# Mutating a nanobody against an ArnR1-like protein

The target was the ArnR1-like winged helix-turn-helix domain-containing protein from Sulfolobus acidocaldarius.

Target sequence: MRRKKRSSIQIVISILEGCRSGVKKTKLLYVTNLSSRPFYKYMKVLEESGLIYFEPSTREYILAPKGRNVLEKSKRYLELLEQLDKIRPDITDLIDRVKEDKRKGK

Starting nanobody binder, numbered sequentially along the chain: QVQLQESGGGLVQPGGSLRLSCAASGSTSSIDIMGWYRQVPGKERELVATIDSDGDILFADSARGRFTISRGNAKNTVYLQMNNLKPEDTAVYYCWSMVPDPDAPDTWGQGTQVTVSS

Folding the sequences together gives this model.
């Protein structure tokens, strides 16, 4: 049985949400349920982008001000994608029919 | 390169205890986190417990209060003490480790069966 796949934006949201109050990397690994390659890849990108930072005294990752802004935008973006996905199949279906009728000249 | 060898699985009655062991060999100095996952047939693997190189421990909710995790003297061995076992703890338990390198894959043991039967 295959696990339901999460989008990259959902994973980013999980990490940024976890970092709101400071969080150990073991907790982030648990909540994201990622293997090592994607986990360290996400953490590297988020840290290099200035969205989270590591606090050596507590050994916790903390959400930076830029990260709070991106977190809110990411949630809104995902909400809008869900709305768009409700109507997209009807549109793509129509466009596929138009393409087929045009008998693509290749 | 890291290799993991589990031991300690078996059959136990509800309420019983088991201690799983995992020995790491190879390039063990680079290991960041070690721990245990388990898999029930037909379900995805789930994390049970982890311990990192600084000694920070995390338990999944299902394990909290009943399981403990520790490192051996050489820090290349991890133990999972499982107490008050329940039938829902029946699974294949995998030792697991990761290094802090986005290009390195996880390392998994072969798995050890834990069966809790009434």
């Amino acid at each position: 049985m295959r696990r339901k796949k999460r989008s990259s934006i959902q994973i980013v949201i999980s990490i940024l949400e976890g970092c709101r109050s400071g969080v150990k990397k073991t907790k982030l690994l648990y909540v994201t349920n990622l293997s090592s390659r994607p986990f360290y890849k996400y953490m590297k990108v988020l840290e290099e982008s200035g969205l989270i930072y590591f606090e050596p005294s507590t050994r916790e990752y903390i959400l930076a001000p830029k990260g709070r802004n991106v977190l809110e935008k990411s949630k809104r973006y995902l909400e809008l994608l869900e709305q768009l996905d409700k109507i997209r199949p009807d549109i793509t279906d129509l466009i596929d029919r138009v393409k087929e009728d045009k008998r693509k000249g290749k | 390169q890291v290799q993991l060898q589990e031991s300690g699985g078996g059959l136990v009655q509800p309420g019983g205890s088991l201690r799983l062991s995992c020995a790491a060999s190879g390039s063990t100095s680079s290991i960041d986190i070690m721990g245990w996952y388990r898999q029930v047939p037909g379900k995805e693997r789930e994390l049970v417990a982890t311990i990192d190189s600084d000694g920070d421990i995390l338990f999944a909710d299902s394990a909290r209060g009943r399981f403990t995790i520790s490192r051996g003297n050489a820090k290349n061995t991890v133990y999972l003490q499982m107490n008050n076992l329940k039938p829902e703890d029946t699974a294949v338990y995998y030792c697991w480790s990761m290094v802090p390198d986005p290009d390195a894959p996880d390392t998994w043991g072969q798995g050890t069966q834990v069966t809790v039967s009434s």

All structures and outcomes described here came from computation, and none was measured.

## Proline 100 to glutamate

Changing proline 100 to glutamate in the binder's CDR3 loop left the ranking about the same. The proline ring had rested against the target's Tyr40, whereas glutamate only grazed that tyrosine and target Lys25, forming no salt bridge. Binder Pro102 also lost contact with target Lys41. The starting nanobody remained the incumbent, the best design so far and the basis for the next mutation.

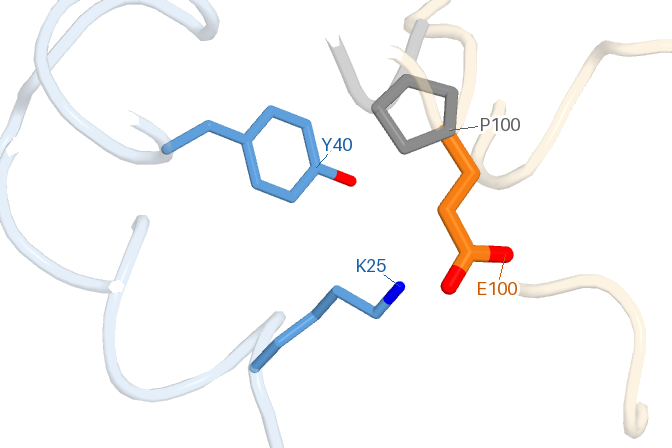
Proline 100 to glutamate, with the old side chain in gray, the new one in orange, and target Lys25 and Tyr40 in blue. Each close-up shows one of several predicted models, with close polar atoms joined by dashes; only those that persist from model to model count as bonds in the text.

## Aspartate 106 to glutamine

The design with aspartate 106 to glutamine, also in CDR3, underperformed in silico and was dropped. Aspartate had lain against the target's Ser35 and Ser36, hydrogen bonding to both the backbone and side chain of Ser36. With glutamine, the binder could not be placed reliably. Since glutamine can still form hydrogen bonds, the missing charge may have mattered.

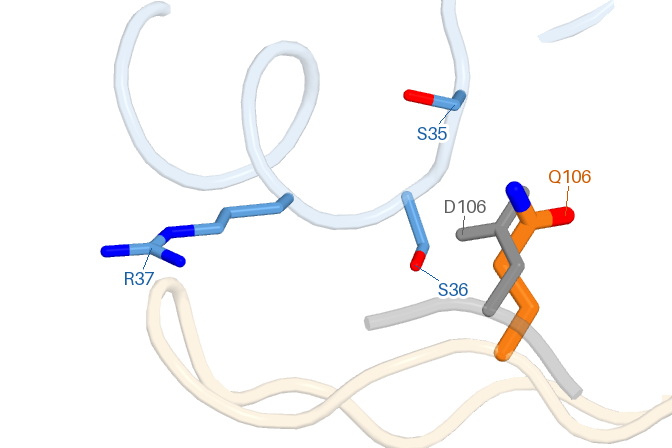
Aspartate 106 to glutamine, beside target Ser35, Ser36 and Arg37.

## Aspartate 32 to tyrosine

In CDR1, aspartate 32 to tyrosine was predicted to weaken binding, so the incumbent stayed. Aspartate had linked two target helices through a salt bridge to Lys25 and a hydrogen bond to Tyr40. The mutant gave no dependable model of the complex, but a bulky, neutral ring cannot replace an ion pair, which was a plausible reason for the setback.

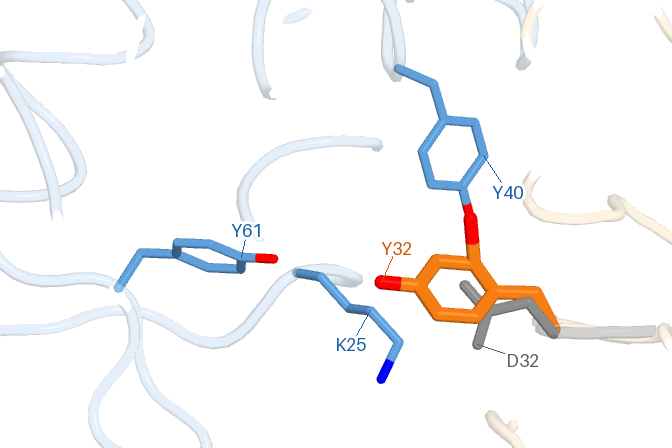
Aspartate 32 to tyrosine, with target Lys25, Tyr40 and Tyr61.

## Aspartate 52 to isoleucine

Aspartate 52 to isoleucine, in CDR2, ranked lower and was not kept. The aspartate had touched the target's Thr26, while the mutant's binding geometry was too uncertain to interpret. That threonine lies in a lysine-rich stretch of the target, which probably suited a small acid better than a branched hydrocarbon.

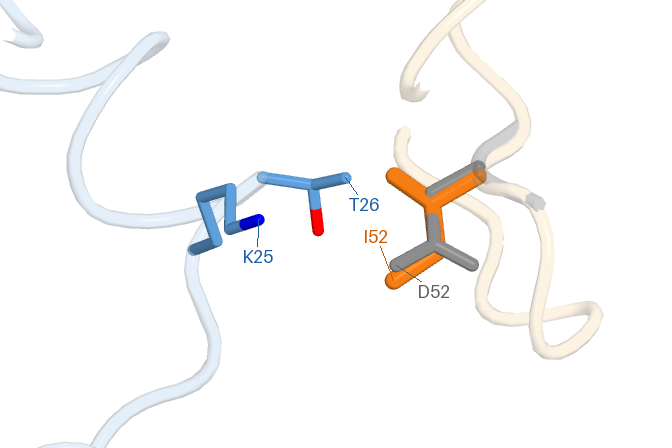
Aspartate 52 to isoleucine, near target Lys25 and Thr26.

## Valine 99 to leucine

Mutating valine 99 to leucine in CDR3 made no appreciable difference in silico. Both side chains merely brushed the target's Tyr40, so the extra carbon apparently had little to offer. Elsewhere, binder Asp52 parted from target Thr26, binder Pro102 from target Lys41, and binder Ala104 lost its backbone hydrogen bond to target Ser36, all without evident cost. Valine was retained.

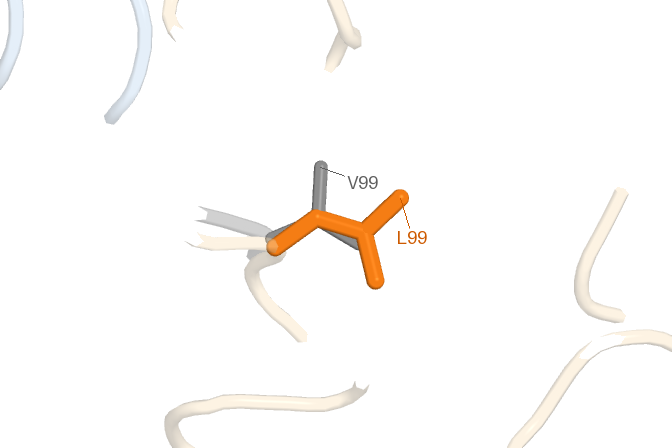
Valine 99 to leucine, with no target residue close enough to be drawn.

## Proline 102 to isoleucine

The CDR3 mutation proline 102 to isoleucine ranked level with the incumbent and did not replace it. Proline had leaned on the target's Tyr40 and Lys41, and isoleucine kept only the lysine contact. This suggested that neither the rigid ring nor its contact with the tyrosine was essential here.

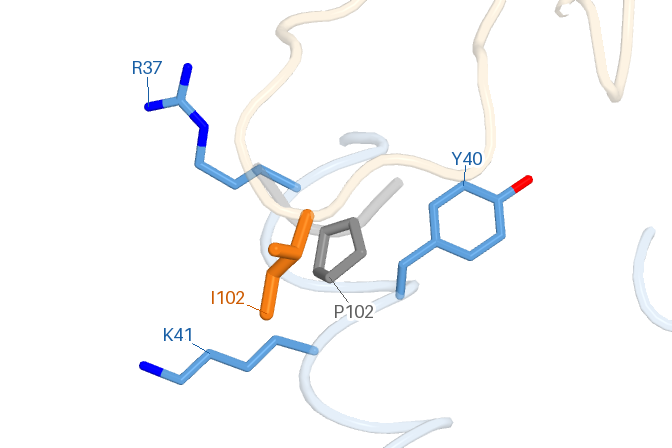
Proline 102 to isoleucine, alongside target Arg37, Tyr40 and Lys41.

## Tryptophan 96 to tyrosine

With tryptophan 96 to tyrosine, at the base of CDR3, predicted binding was essentially unchanged. The large indole had sat against the target's Leu29, which the smaller ring scarcely reached. Binder Ile33 now met that leucine, binder Asp52 touched target Lys25, and binder Asp56 formed a salt bridge with target Arg59. Binder Asp106, however, lost its backbone hydrogen bond to target Ser36. Gains and losses may have cancelled, and the incumbent stood.

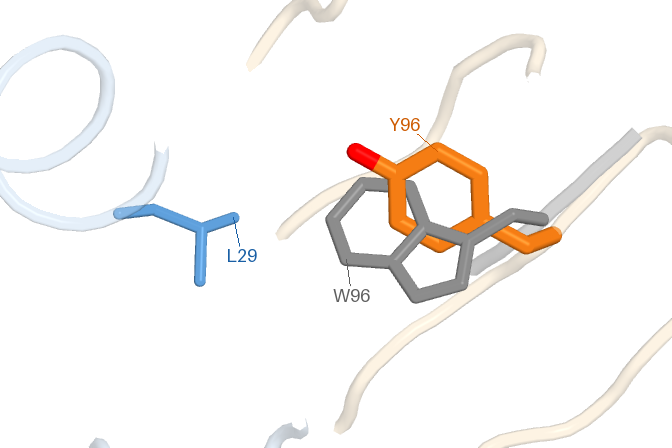
Tryptophan 96 to tyrosine, next to target Leu29.

## Aspartate 103 to proline

The modelled interface improved with aspartate 103 to proline in CDR3, and this design became the incumbent. Aspartate had made a backbone hydrogen bond to the target's Arg37, a residue that proline only skimmed. Binder Ile33 gained contact with target Leu29, binder Glu44 reached target Met1, and binder Asp56 formed a salt bridge with target Arg59. Meanwhile, binder Pro102 left target Tyr40 and Lys41, and the backbone of binder Asp106 lost its hydrogen bond to target Ser36.

Proline restricts backbone motion, so the benefit may have come from the shape of the loop more than from any contact of its own.

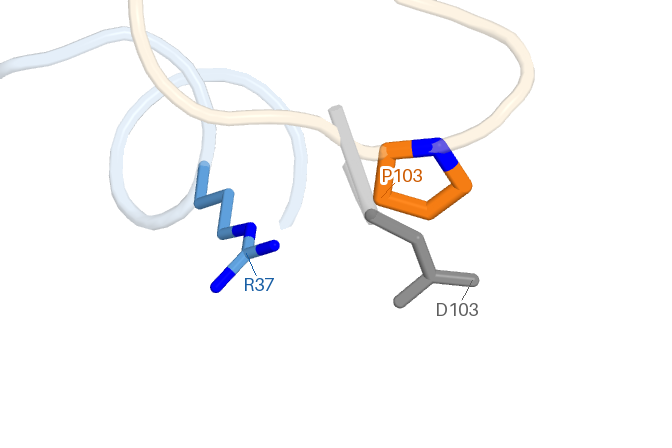
Aspartate 103 to proline, with target Arg37.

## Methionine 98 to phenylalanine

Methionine 98 to phenylalanine underperformed the new incumbent in silico and was discarded. This CDR3 methionine had nestled among the target's Leu29, Ser36, Phe39 and Tyr40, a largely hydrophobic patch spanning two helices. No trustworthy arrangement emerged for the mutant. A flexible, unbranched chain could presumably follow contours that a rigid ring could not, although both are nonpolar.

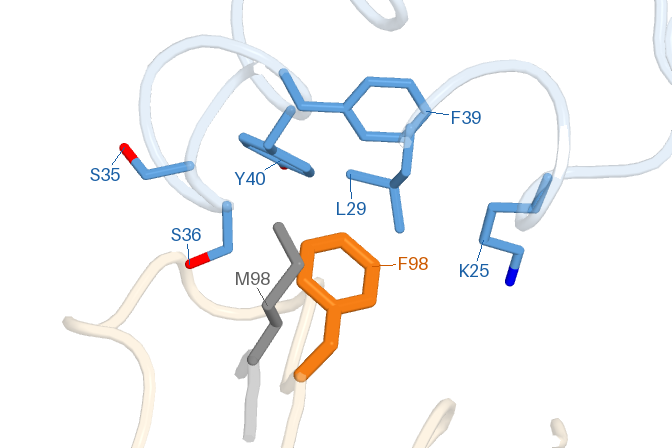
Methionine 98 to phenylalanine, among target residues including Leu29, Ser36, Phe39 and Tyr40.

## Leucine 58 to valine

Shortening leucine 58 to valine in CDR2 made the modelled interface deteriorate, and leucine stayed. Both residues touched the target's Thr26, Lys27 and Tyr30, so the local contacts did not explain the result. Farther away, binder Asp32 no longer pressed against target Tyr40, binder Ile33 left target Leu29, and binder Glu44 left target Met1. Binder Asp106 did regain a hydrogen bond to target Ser36.

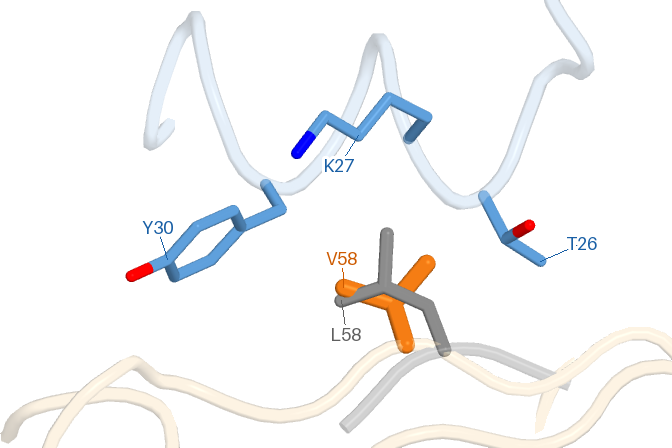
Leucine 58 to valine, facing target Thr26, Lys27 and Tyr30.

## Proline 100 to isoleucine

The design carrying proline 100 to isoleucine ranked lower and was set aside. Isoleucine settled against the target's Phe39 instead of Tyr40. Binder Met98 lost target Phe39 and picked up target Ser35, while binder Asp101 and Pro103 met target Tyr40. Binder Asp32 lost both its hydrogen bond and its packing with that tyrosine. The new hydrophobic contact seemed to come at the expense of well-placed neighbors.

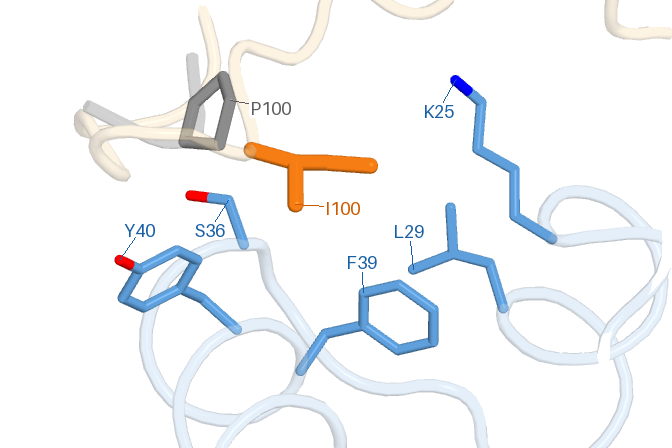
Proline 100 to isoleucine, with target Lys25, Leu29, Ser36, Phe39 and Tyr40.

## Proline 100 to arginine

Proline 100 to arginine was predicted to strengthen binding, and it joined Pro103 in the incumbent. Arginine preserved the contact with the target's Tyr40, which binder Pro103 now touched as well. It also brought a positive charge close to target Lys25, and binder Ile33 and Glu44 lost their respective contacts with target Leu29 and Met1.

These contacts explained the gain only partly. Unlike glutamate or isoleucine, arginine stayed against the tyrosine, and its long side chain may have fitted there well enough to outweigh the repulsion.

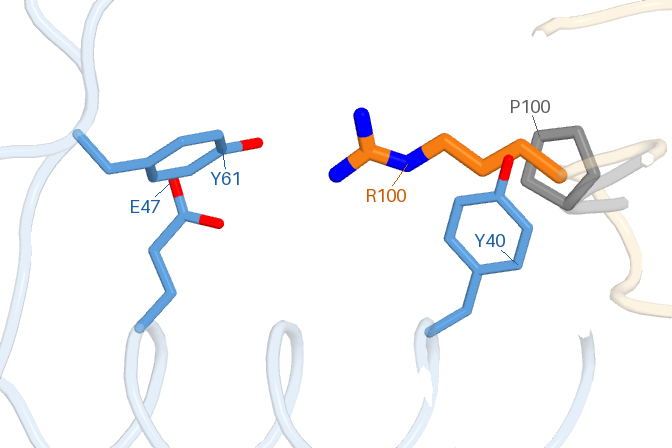
Proline 100 to arginine, near target Tyr40, Glu47 and Tyr61.

## Aspartate 54 to leucine

The ranking hardly moved with aspartate 54 to leucine in CDR2, leaving the incumbent in place. Leucine still lay against the target's Arg59 but could not reproduce aspartate's salt bridge. That ion pair appeared dispensable, perhaps because binder Asp56 already paired with the same arginine.

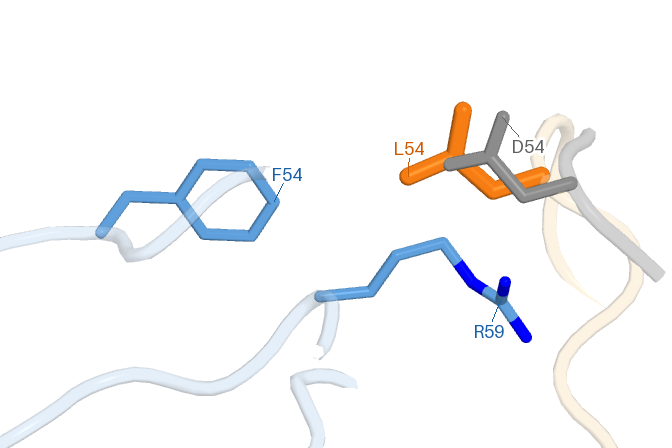
Aspartate 54 to leucine, beside target Phe54 and Arg59.

## Tryptophan 96 to lysine

Tryptophan 96 to lysine outperformed the incumbent in silico and was carried forward. Lysine gave up tryptophan's contact with the target's Leu29 and made only glancing contact with its Leu34. Binder Ile33 took up target Leu29 and binder Asp52 gained a salt bridge to target Lys25, although binder Met98 lost target Phe39.

The benefit was probably indirect. Tyrosine here had also let binder Ile33 reach the leucine, without improving the ranking, so the new salt bridge was the likelier contributor, though the two designs had different backgrounds.

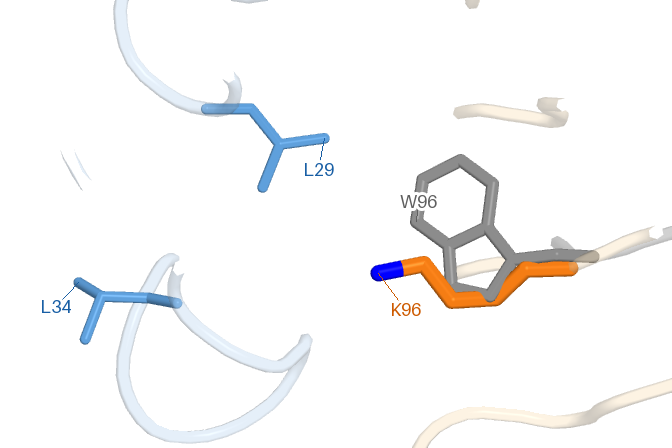
Tryptophan 96 to lysine, with target Leu29 and Leu34.

## Aspartate 56 to valine

Changing aspartate 56 to valine in CDR2 was predicted to weaken binding, and the mutation was rejected. Aspartate had formed salt bridges with the target's Lys24 and Arg59. Valine still touched the lysine but could pair with neither, and the bridge from binder Asp52 to target Lys25 disappeared too. Charge seemed to matter more here than at binder position 54.

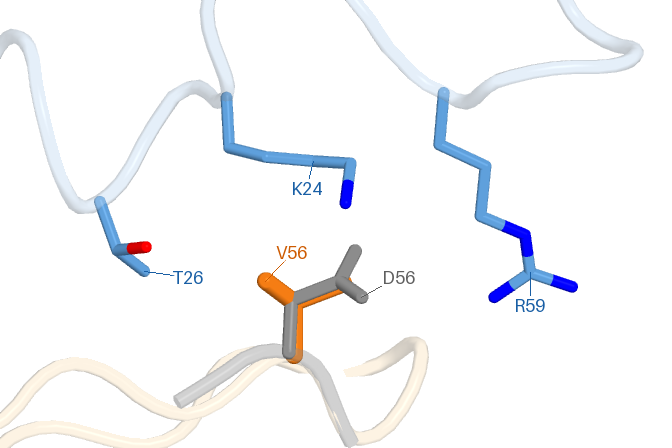
Aspartate 56 to valine, amid target Lys24, Thr26 and Arg59.

## Aspartate 106 to glutamate

Lengthening aspartate 106 to glutamate produced a near tie in silico, so aspartate remained. Glutamate kept the contact with the target's Ser35 and the hydrogen bond to its Ser36 backbone, while also resting against that second serine. Binder Pro103 reached target Lys41, and the backbones of binder Ala104 and target Arg37 formed a hydrogen bond. Glutamine, of similar length, had fared worse in the starting background, which pointed to charge as the useful feature.

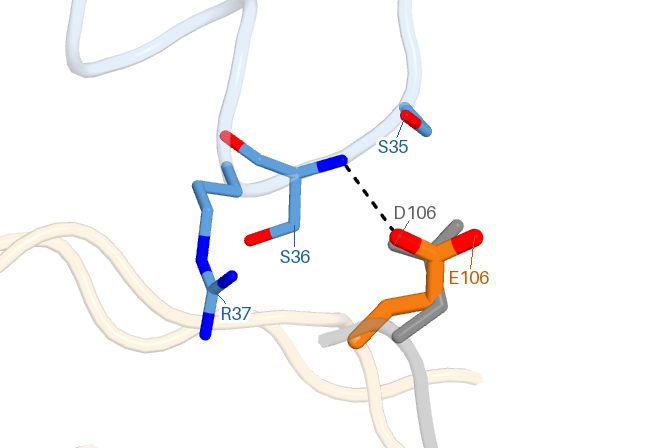
Aspartate 106 to glutamate, alongside target Ser35, Ser36 and Arg37.

## Leucine 58 to isoleucine

Leucine 58 to isoleucine left the modelled interface about as good as before, and the incumbent held. Both isomers contacted the target's Thr26, Lys27 and Tyr30, with no changes elsewhere. Isoleucine branches near the backbone as valine does, so branching alone was unlikely to explain valine's poorer showing.

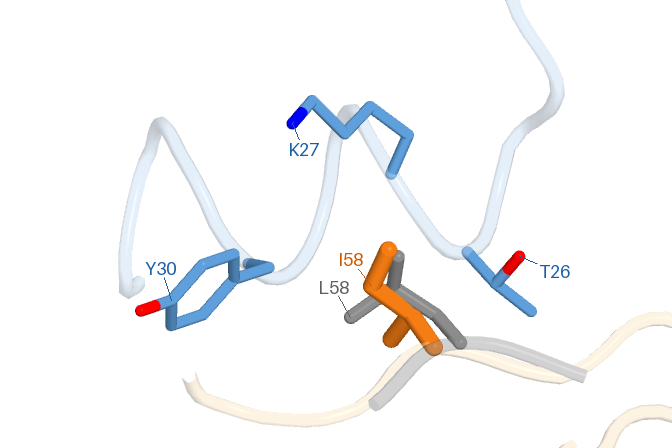
Leucine 58 to isoleucine, next to target Thr26, Lys27 and Tyr30.

## Leucine 58 to asparagine

The design with leucine 58 to asparagine ranked higher and became the incumbent. Asparagine stayed against the target's Thr26 and Lys27 but released Tyr30, while the binder's framework Leu47 gained contact with target Leu29. A polar amide may have suited the threonine and lysine better than any of the hydrocarbons tried, although no new hydrogen bond appeared to support that reading.

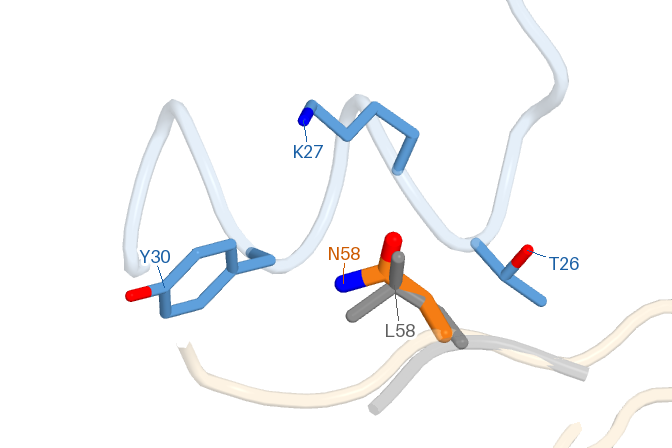
Leucine 58 to asparagine, with target Thr26, Lys27 and Tyr30.

## Aspartate 106 to histidine

With aspartate 106 to histidine, the modelled interface deteriorated and the incumbent was retained. Histidine preserved the contact with the target's Ser35 and the hydrogen bond to its Ser36 backbone, and added packing against the latter serine. Binder Pro103, however, slipped off target Arg37. As with glutamine, loss of negative charge was a reasonable suspect, possibly because that arginine lay nearby.

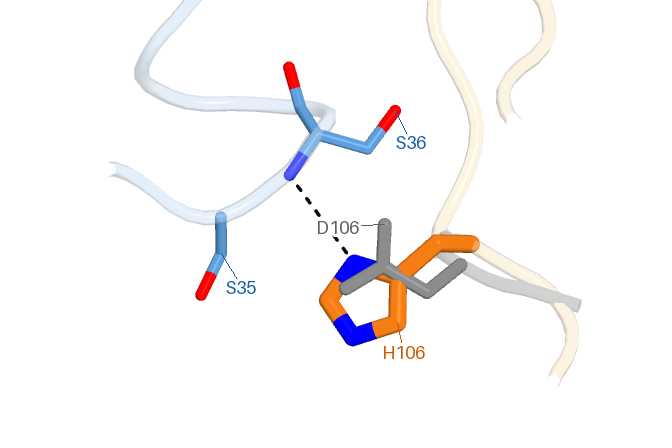
Aspartate 106 to histidine, beside target Ser35 and Ser36.

## The final design and what the predictions favored

The best design combined aspartate 103 to proline, proline 100 to arginine, tryptophan 96 to lysine and leucine 58 to asparagine. It ranked far higher than the starting nanobody, and its interface was predicted with confidence.

Final sequence: QVQLQESGGGLVQPGGSLRLSCAASGSTSSIDIMGWYRQVPGKERELVATIDSDGDINFADSARGRFTISRGNAKNTVYLQMNNLKPEDTAVYYCKSMVRDPPAPDTWGQGTQVTVSS

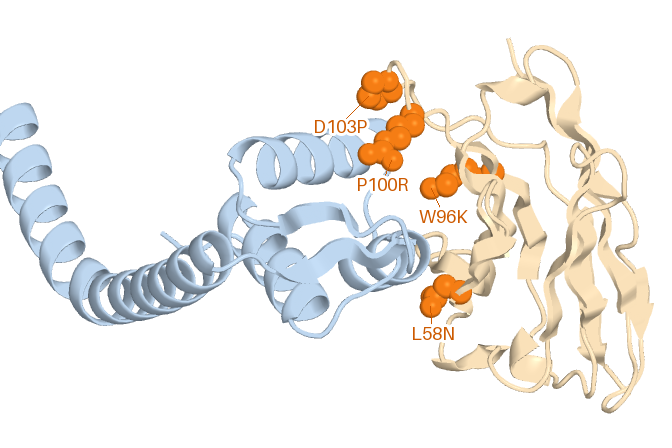
The whole final complex, with the target in pale blue, the binder in pale orange, and side chains that differ from the start as orange spheres.

The predictions favored acidic side chains opposite the target's basic residues. In the final model, binder Asp32 and Asp52 paired with target Lys25, and binder Asp56 paired with target Lys24 and Arg59. Binder position 106 also did best with an acid, either aspartate or glutamate, bonded to the backbone of target Ser36. The charge at binder position 54 appeared optional.

Against the target's hydrophobic surface, the preferred design kept a flexible Met98, which touched target Leu29, Phe39 and Tyr40. Binder Ile33 and Leu47 also covered that leucine, while binder Leu47 and Ala60 met target Tyr30. Around this core, the predictions favored a small polar asparagine at binder position 58, lysine over aromatic rings at 96, and a rigid proline at 103. At binder position 100 they favored arginine, which in the final model lay against target Tyr40 and hydrogen bonded to target Tyr61.

The changes to avoid in the binder, by the same predictions, were hydrophobic or aromatic replacements for the acids at 32, 52 and 56, loss of the acid at 106, phenylalanine at 98, valine at 58 and isoleucine at 100.